# Side-chain changes in a nanobody directed at an ester cyclase

The target is an ester cyclase from *Saccharothrix coeruleofusca*.

Target sequence: MAQPAVPSIVEGLTAGQREAVEKLYRGVAGEFDLLDEAVTPNWSDIPAAPGQAPGPDGVKPQFAKFHQVFQDVSVTIHEVVGANGRAAVRAEIRASFTGEWMGVVGTGRECVIPIHEFHHFDGDRIATSWHMEDWLGWLRQVGTTGFTIS

Starting nanobody, numbered sequentially along the chain: QVQLVESGGGLVQAGGSLRLSCAASGRGFSLIEMGWFRQAPGKERESVAAIEVSDGSTHYADSVKGRFTISRDNSKNTVYLQMNSLKPEDTAVYYCAAIMVNIRNPNDPYIYWGQGTQVTVSS

Computed backbone of the complex, before any changes:
């Protein structure tokens, strides 16, 4: 059965800003060099992980740690709404959970992590991001009932 | 540091009852959810029952619905598992678990585990 395409709503962004958003999430999915094109050198990623430097050089080690724990990572952008040099993004990460994260040891089953983010642009690059992942929903998915696809 | 202390396990005849308790402590942490898991020899750990702190919502594995009841004492951060109509297949080590957040990092929940308590149901 073919899975229907999830609609993306992209309004109020320049073509370059849309490209930066796409590159950011491809970077999350493992194309780390695209982060250099997506965000500014001093990009503020809020909240920052302990010890995370600004910019793409700071986040690449954090994404590398994530990819050691989660395999076959893909990101789906569900919605992008933009206005006045800002974007709101609704997306999700799908991955195989193989490592250890937040007190749970993975069994290799697929999991889903919803993400909601706000971005401010400097020109056609992202200068600041505020990120929120549904880690509690993920913990309930993998920690209480094992792997459950929602 | 977070600590979970289980009690109430033991040996019981099939058809009998047991009540497990688990007390959670941890200065600087907020409790989100507590629950019980079990692991029989050679099997994966499985969830049994859980209760959300915010609204008291409960969740149960299909295998225990109608026989087990989870409840909590809000004043003590203590959760109870009343296990009725016990069957030999309920034999396992039962683990208390708690999802907690450090109040300084509320977007980073962690699941914490107790040491486990043995429940043995003889036929």
């Amino acid at each position: 059965m073919a899975q229907p395409a999830v609609p993306s709503i992209v309004e109020g962004l320049t073509a370059g800003q849309r490209e930066a958003v796409e590159k950011l999430y491809r970077g999350v999915a493992g194309e780390f060099d695209l982060l250099d094109e997506a965000v500014t050198p001093n990009w503020s990623d809020i909240p920052a992980a302990p010890g995370q430097a600004p910019g793409p050089d700071g986040v690449k080690p954090q994404f590398a740690k994530f990819h050691q724990v989660f395999q076959d990572v893909s990101v789906t952008i569900h919605e992008v709404v933009g206005a006045n040099g800002r974007a709101a993004v609704r997306a999700e990460i799908r991955a195989s959970f193989t490592g250890e994260w937040m007190g749970v040891v993975g069994t290799g089953r697929e999991c889903v992590i919803p993400i909601h983010e706000f971005h401010h642009f400097d020109g056609d690059r992202i200068a600041t991001s505020w990120h929120m992942e549904d880690w509690l929903g993920w913990l309930r998915q993998v920690g209480t009932t094992g792997f459950t696809i929602s | 540091q977070v600590q979970l202390v289980e009690s109430g396990g033991g040996l019981v005849q099939a058809g009998g009852s047991l009540r497990l308790s688990c007390a959670a402590s941890g200065r600087g942490f907020s409790l989100i959810e507590m629950g019980w898991f079990r692991q029989a020899p050679g099997k994966e750990r499985e969830s049994v029952a859980a209760i959300e702190v915010s609204d008291g919502s409960t969740h149960y594995a299909d295998s225990v619905k109608g026989r087990f009841t989870i409840s909590r004492d809000n004043s003590k951060n203590t959760v109870y598992l009343q296990m009725n109509s016990l069957k030999p297949e309920d034999t396992a080590v039962y683990y208390c678990a708690a999802i907690m957040v450090n109040i300084r990092n509320p977007n980073d929940p962690y699941i914490y585990w107790g040491q486990g308590t043995q429940v043995t149901v003889s036929s």

All structures and changes in binding described here come from calculation rather than experiment.

## 1. E33Y+P109K+I111L

Predicted binding is far weaker with E33Y+P109K+I111L, and the starting design remains the incumbent. In that design, E33 in CDR1 forms a salt bridge with target R140. In CDR3, P109 rests against target M102, W135, L136 and L139, while I111 shares a backbone hydrogen bond with M102. The candidate cannot be placed reliably, plausibly because it removes an ion pair and brings charge to a nonpolar patch.

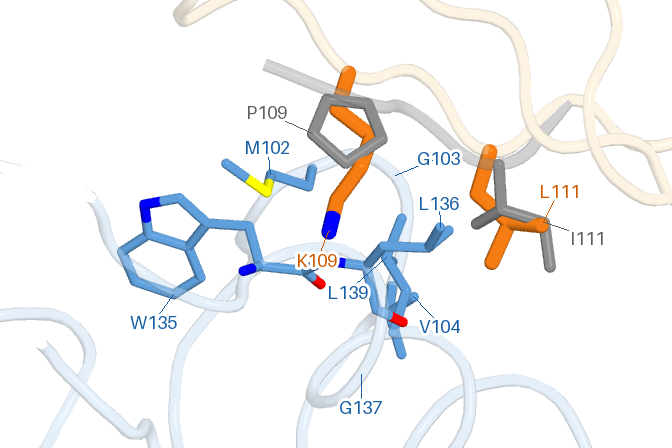
I111L and P109K overlaid on the incumbent's pose near target M102, W135 and L139, with old side chains gray, new ones orange and target residues blue. Each close-up shows one of several predicted models, with close polar atoms joined by dashes; the description keeps to bonds found in a majority of the models.

## 2. I99E+Y110V

The calculation strongly disfavors I99E+Y110V, both in CDR3. The incumbent's I99 meets target helix residues L136 and L139, and Y110 lies against target M102. A carboxylate would suit those leucines poorly, although no dependable model of the candidate emerges to confirm this.

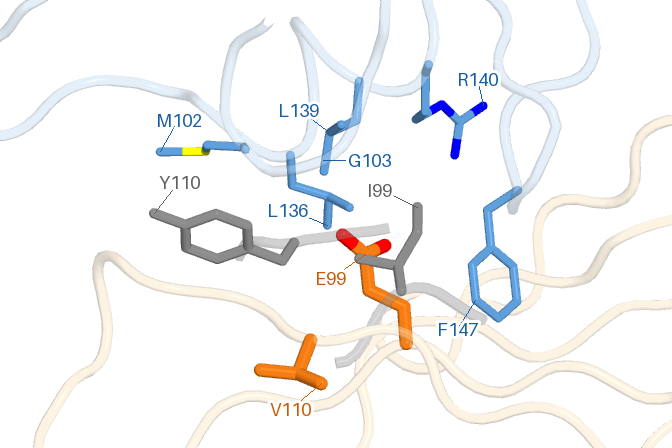
I99E and Y110V near target M102, L136 and L139.

## 3. I99L+Y110L

I99L+Y110L is also expected to reduce affinity sharply, leaving the binding mode unresolved. Both new side chains are hydrophobic, so nonpolar character alone seems insufficient against target L136, L139 and M102; shape may matter too.

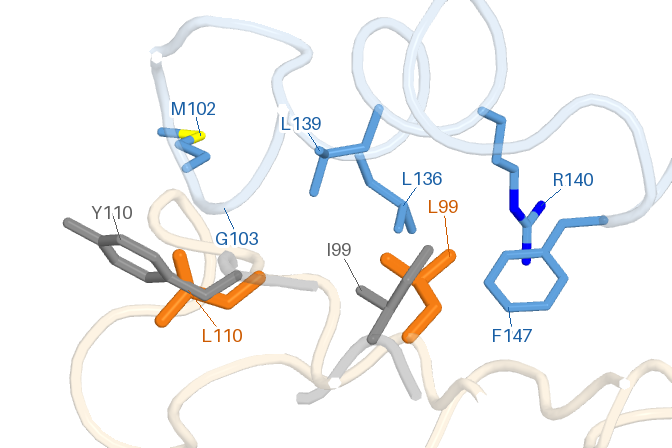
I99L and Y110L beside target M102, L136 and L139.

## 4. E52D+Y110F+I111T

E52D+Y110F+I111T is far inferior by the score and yields no trustworthy complex. The incumbent's E52, in CDR2, only grazes target R140. Of the CDR3 changes, one removes a hydroxyl and the other puts a small polar residue where isoleucine meets target G103 and L139. The latter is a plausible but unproven cause.

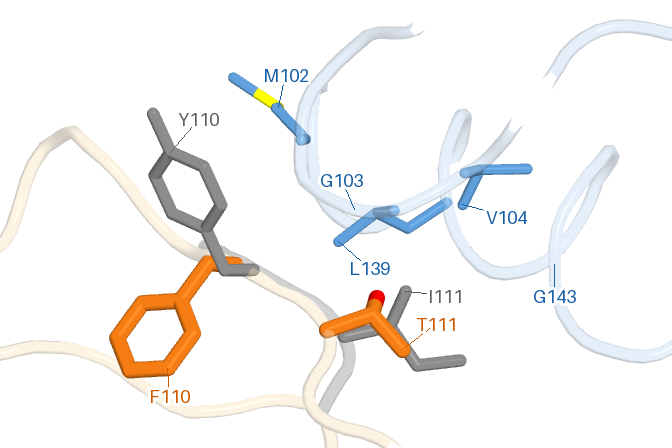
I111T and Y110F overlaid on the incumbent's pose near target M102, G103 and L139.

## 5. P109E+Y110G+I111A

With P109E+Y110G+I111A, the modelled interface deteriorates severely, and the nanobody's placement becomes uncertain. These consecutive CDR3 residues normally cover the target from M102 to L139. Adding charge while stripping away side-chain bulk probably leaves little to complement that nonpolar surface.

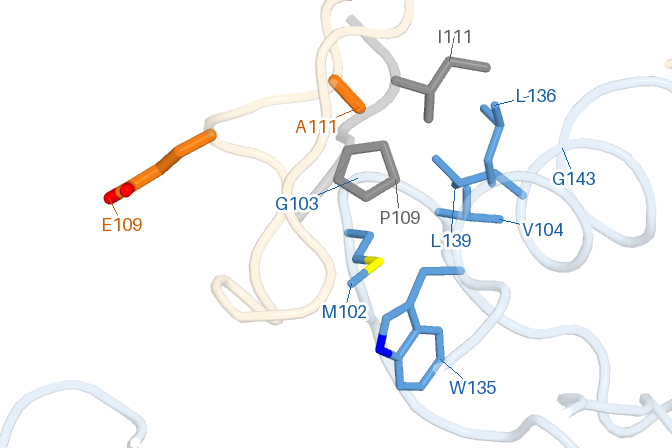
P109E and I111A overlaid on the incumbent's pose near target M102, W135 and L139.

## 6. N107Q+I111M

N107Q+I111M improves the modelled interface and becomes the incumbent. Q107 in CDR3 retains asparagine's contact with target M132. M111 keeps the backbone hydrogen bond to target M102 and the contact with L139, but exchanges G103 for V104 and G143. Its longer, flexible side chain may fit better between these target loops, though N107Q could share the credit.

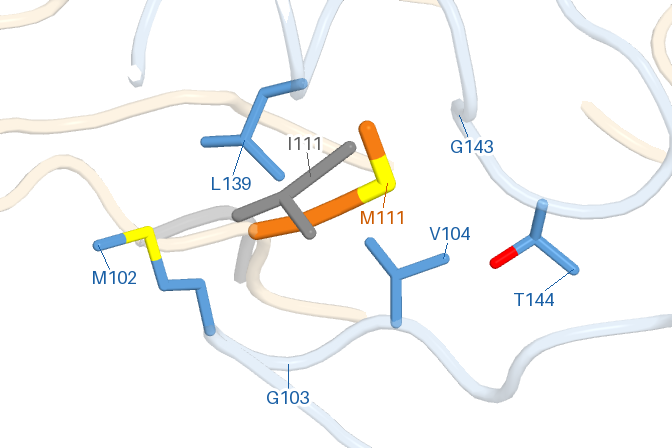
I111M among target M102, V104, L139 and G143.

## 7. G35L+E52S+P109V

G35L+E52S+P109V leaves predicted binding essentially unchanged, so the incumbent stays. L35 in CDR1 reaches target T144, while framework F37 loses that contact. S52 gives up the salt bridge that E52 makes with target R140 in the incumbent. V109 preserves proline's contacts with target W135, L136 and L139, suggesting that another compact nonpolar residue can serve there.

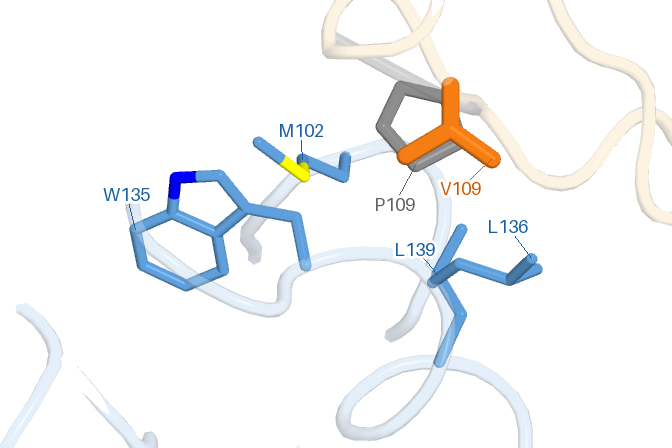
P109V against target W135, L136 and L139.

## 8. A50F+D108W+M111N

A large loss of affinity is expected from A50F+D108W+M111N, for which no credible arrangement is found. A50 in CDR2 already touches target F147, so phenylalanine may crowd it. Tryptophan adds bulk at CDR3 position 108, previously in marginal contact with target M102 and W135, and asparagine replaces methionine's nonpolar reach toward target V104 and L139.

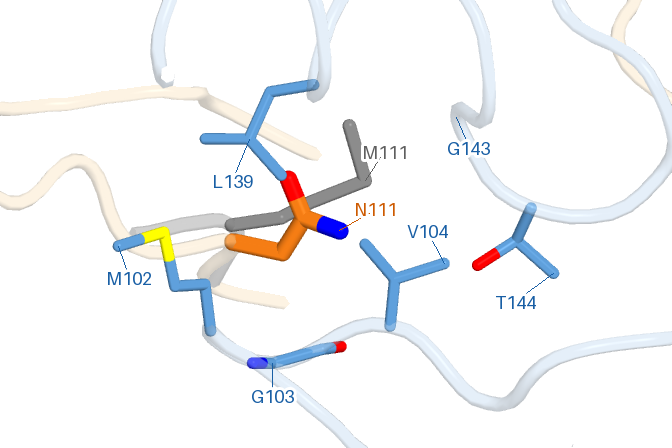
M111N overlaid on the incumbent's pose near target V104, L139 and G143.

## 9. E33Q+E52D

The calculation finds little to choose between E33Q+E52D and the incumbent, which is retained. Q33 loses the salt bridge to target R140, while D52 maintains its own; A50 also parts from target F147. One acidic partner for this arginine may be enough.

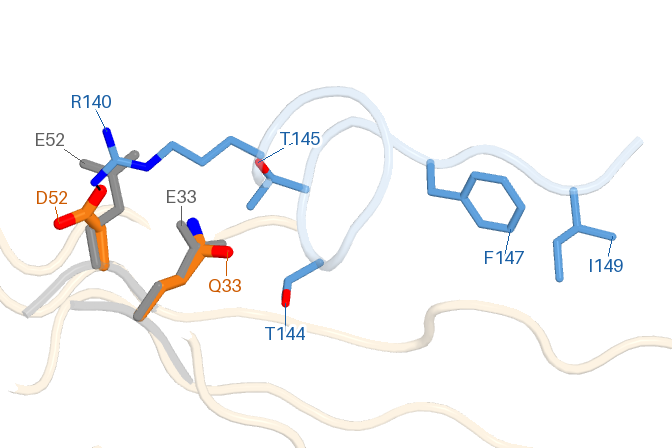
E33Q and E52D around target R140 and T144.

## 10. I32V+E52Q+Y110R

Predicted binding is stronger with I32V+E52Q+Y110R, and all three changes are carried forward. V32 in CDR1 still contacts target L136. Q52 surrenders its salt bridge, leaving E33 paired with target R140. R110 lies along target M102 and G103 as tyrosine did, presumably using its aliphatic stem. The nanobody shifts, gaining a hydrogen bond from framework S47 to the backbone of target T144 and losing the contact between A50 and target F147. No single change clearly explains the gain.

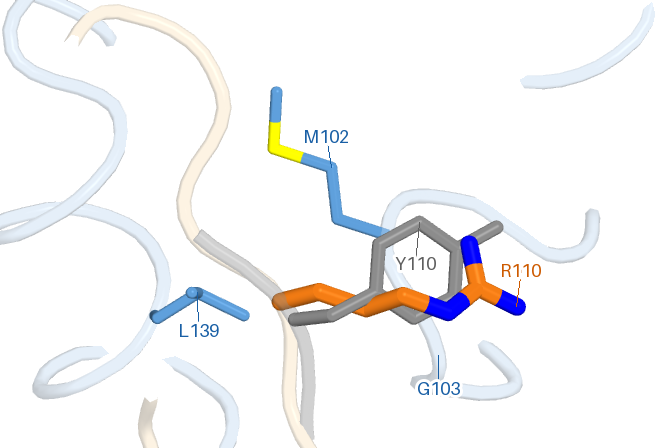
Y110R alongside target M102 and G103.

## 11. Q52L+P109K+R110K

Q52L+P109K+R110K is heavily disfavored by the calculation, and its contacts cannot be assigned. Q52 was only in light contact with target R140, and R110K conserves charge. Suspicion therefore falls on P109K, which again introduces a charged group beside target W135, L136 and L139.

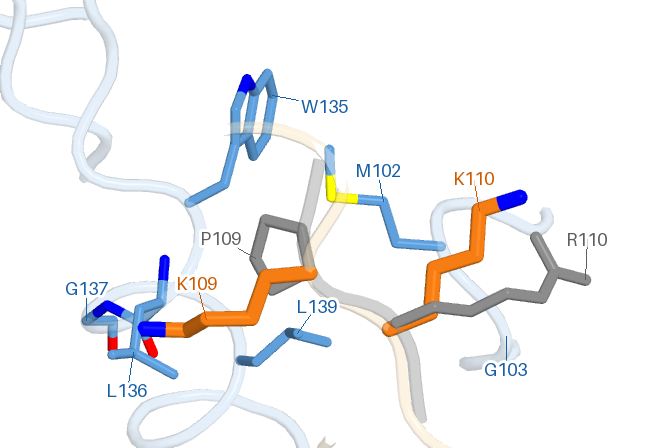
P109K and R110K overlaid on the incumbent's pose near target M102, W135 and L136.

## 12. Q107T+R110V

The modelled interface deteriorates with Q107T+R110V, and the incumbent stands. T107 still touches target M132, but V110 keeps only target M102, losing G103 as the nanobody repositions. These shorter, branched side chains may cover the surface less well.

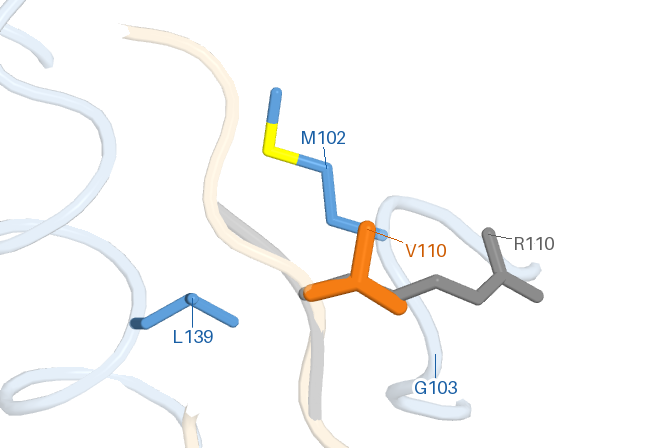
R110V near target M102 and G103.

## 13. E33L+I99V+P109F

For E33L+I99V+P109F, predicted binding is much weaker and the geometry indeterminate. Leucine removes the remaining salt bridge to target R140. At target L136 and L139, valine offers less bulk and phenylalanine considerably more, so lost charge pairing and poor fit are both possible causes.

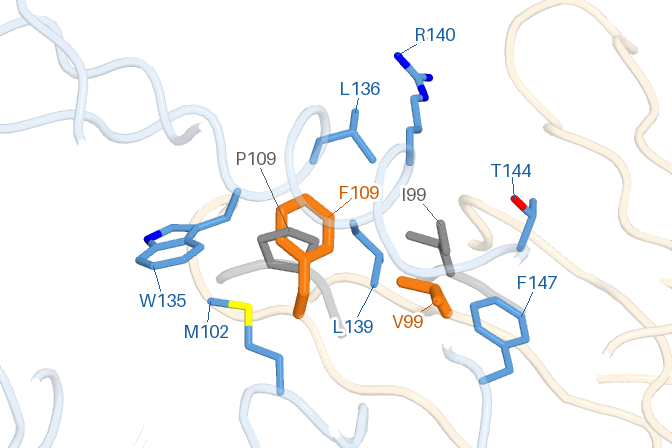
P109F and I99V near target W135, L136 and L139.

## 14. D108L+M111L

D108L+M111L is inferior by the score and is set aside. L108 makes fuller contact with target M102 than aspartate did. L111 keeps the backbone hydrogen bond and target V104 but loses G143. In the shifted complex, F37 also leaves target G143, and S47 trades its hydrogen bond for contact with target G146. These losses may outweigh the gain at 108.

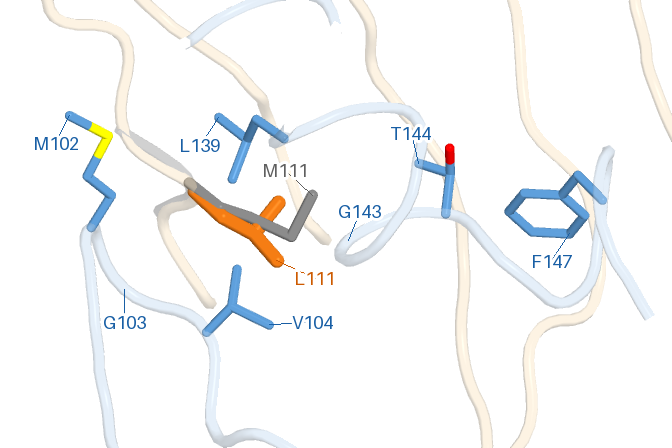
M111L among target M102, V104 and G143.

## 15. S30R+E33D+D108F

S30R+E33D+D108F is expected to enhance affinity and replaces the incumbent. Position 30 in CDR1 has no persistent target contact before or after, and D33 preserves the salt bridge to target R140. Whereas D108 merely brushed target M102, F108 nestles against P47, M102 and W135 as the binding orientation adjusts. An aromatic ring suits this nonpolar cluster and is the likeliest contributor, although it is not tested alone.

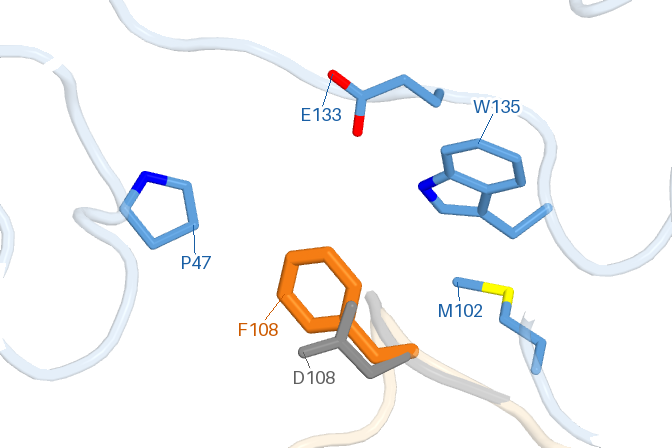
D108F against target P47, M102 and W135.

## 16. D33E+H59Y+F108P

D33E+H59Y+F108P weakens predicted binding greatly, with no reliable complex to inspect. Glutamate at 33 paired with target R140 earlier, making it a less likely cause. Proline removes the aromatic contact with target P47, M102 and W135 and constrains CDR3, while tyrosine enlarges the CDR2 residue touching target I149.

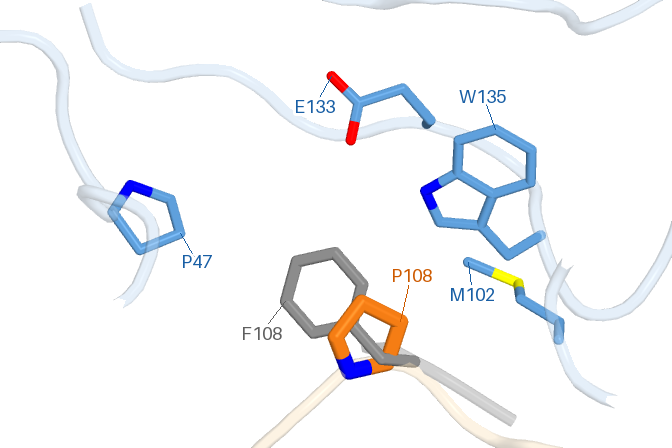
F108P near target P47, M102 and W135.

## 17. I99V+R110W

The calculation disfavors I99V+R110W, so neither change is kept. V99 only skims target L136 and L139, which isoleucine contacted firmly, while W110 retains arginine's contacts with target M102 and G103. Shortening residue 99 offers the clearer explanation, though tryptophan may contribute.

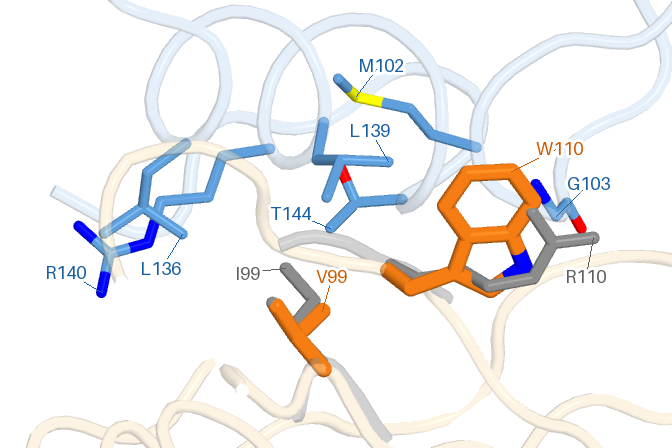
R110W and I99V near target M102, G103, L136 and L139.

## 18. M34N+A50H+R110Y

M34N+A50H+R110Y proves far inferior by the score and has no well-defined placement. M34 in CDR1 lacks steady target contact, A50 scarcely reaches target T144, and tyrosine at 110 served in earlier incumbents. The contacts do not explain the result; replacing a methionine that usually points into the nanobody core may disturb the fold.

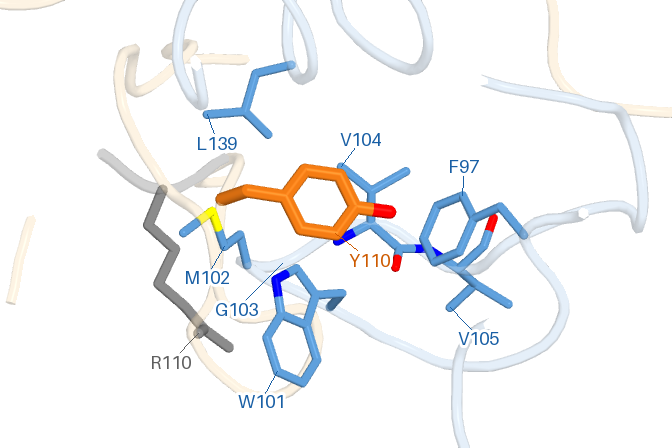
R110Y overlaid on the incumbent's pose near target M102, G103 and V104.

## The final design and what the target favors

Candidate 15 is the best overall, with a confidently modelled interface and far stronger predicted binding than the start. It carries S30R+I32V+E33D+E52Q+N107Q+D108F+Y110R+I111M.

Final sequence: QVQLVESGGGLVQAGGSLRLSCAASGRGFRLVDMGWFRQAPGKERESVAAIQVSDGSTHYADSVKGRFTISRDNSKNTVYLQMNSLKPEDTAVYYCAAIMVNIRNPQFPRMYWGQGTQVTVSS

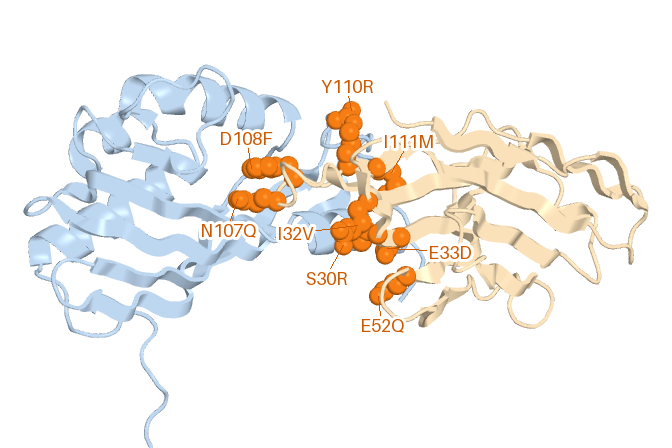
The final complex, with the target pale blue, the nanobody pale orange and side chains differing from the start as orange spheres.

The predictions favor a closely fitted CDR3 over the target's nonpolar surface. Isoleucine at 99 and a compact residue at 109, proline or possibly valine, meet target L136 and L139. Phenylalanine at 108 covers target P47, M102 and W135. Arginine at 110 follows target M102 and G103, and methionine at 111 contacts V104 while its backbone bonds to M102. Glutamine at 107 reaches target P47 and M132 and hydrogen-bonds to the H131 backbone.

Around this core, the favored design keeps a small aliphatic residue at 32 against target L136 and an acidic partner for target R140, here D33, with Q52 alongside. H59 contacts target I149. In the framework, F37 meets target G143, E44 pairs with target R109, and W113 hydrogen-bonds to the backbone of target G103.

The calculations argue against charge at 99 or 109, shorter side chains at 99, 110 or 111, and leaving target R140 without an acidic partner. Because every candidate combines changes, these preferences remain inferences.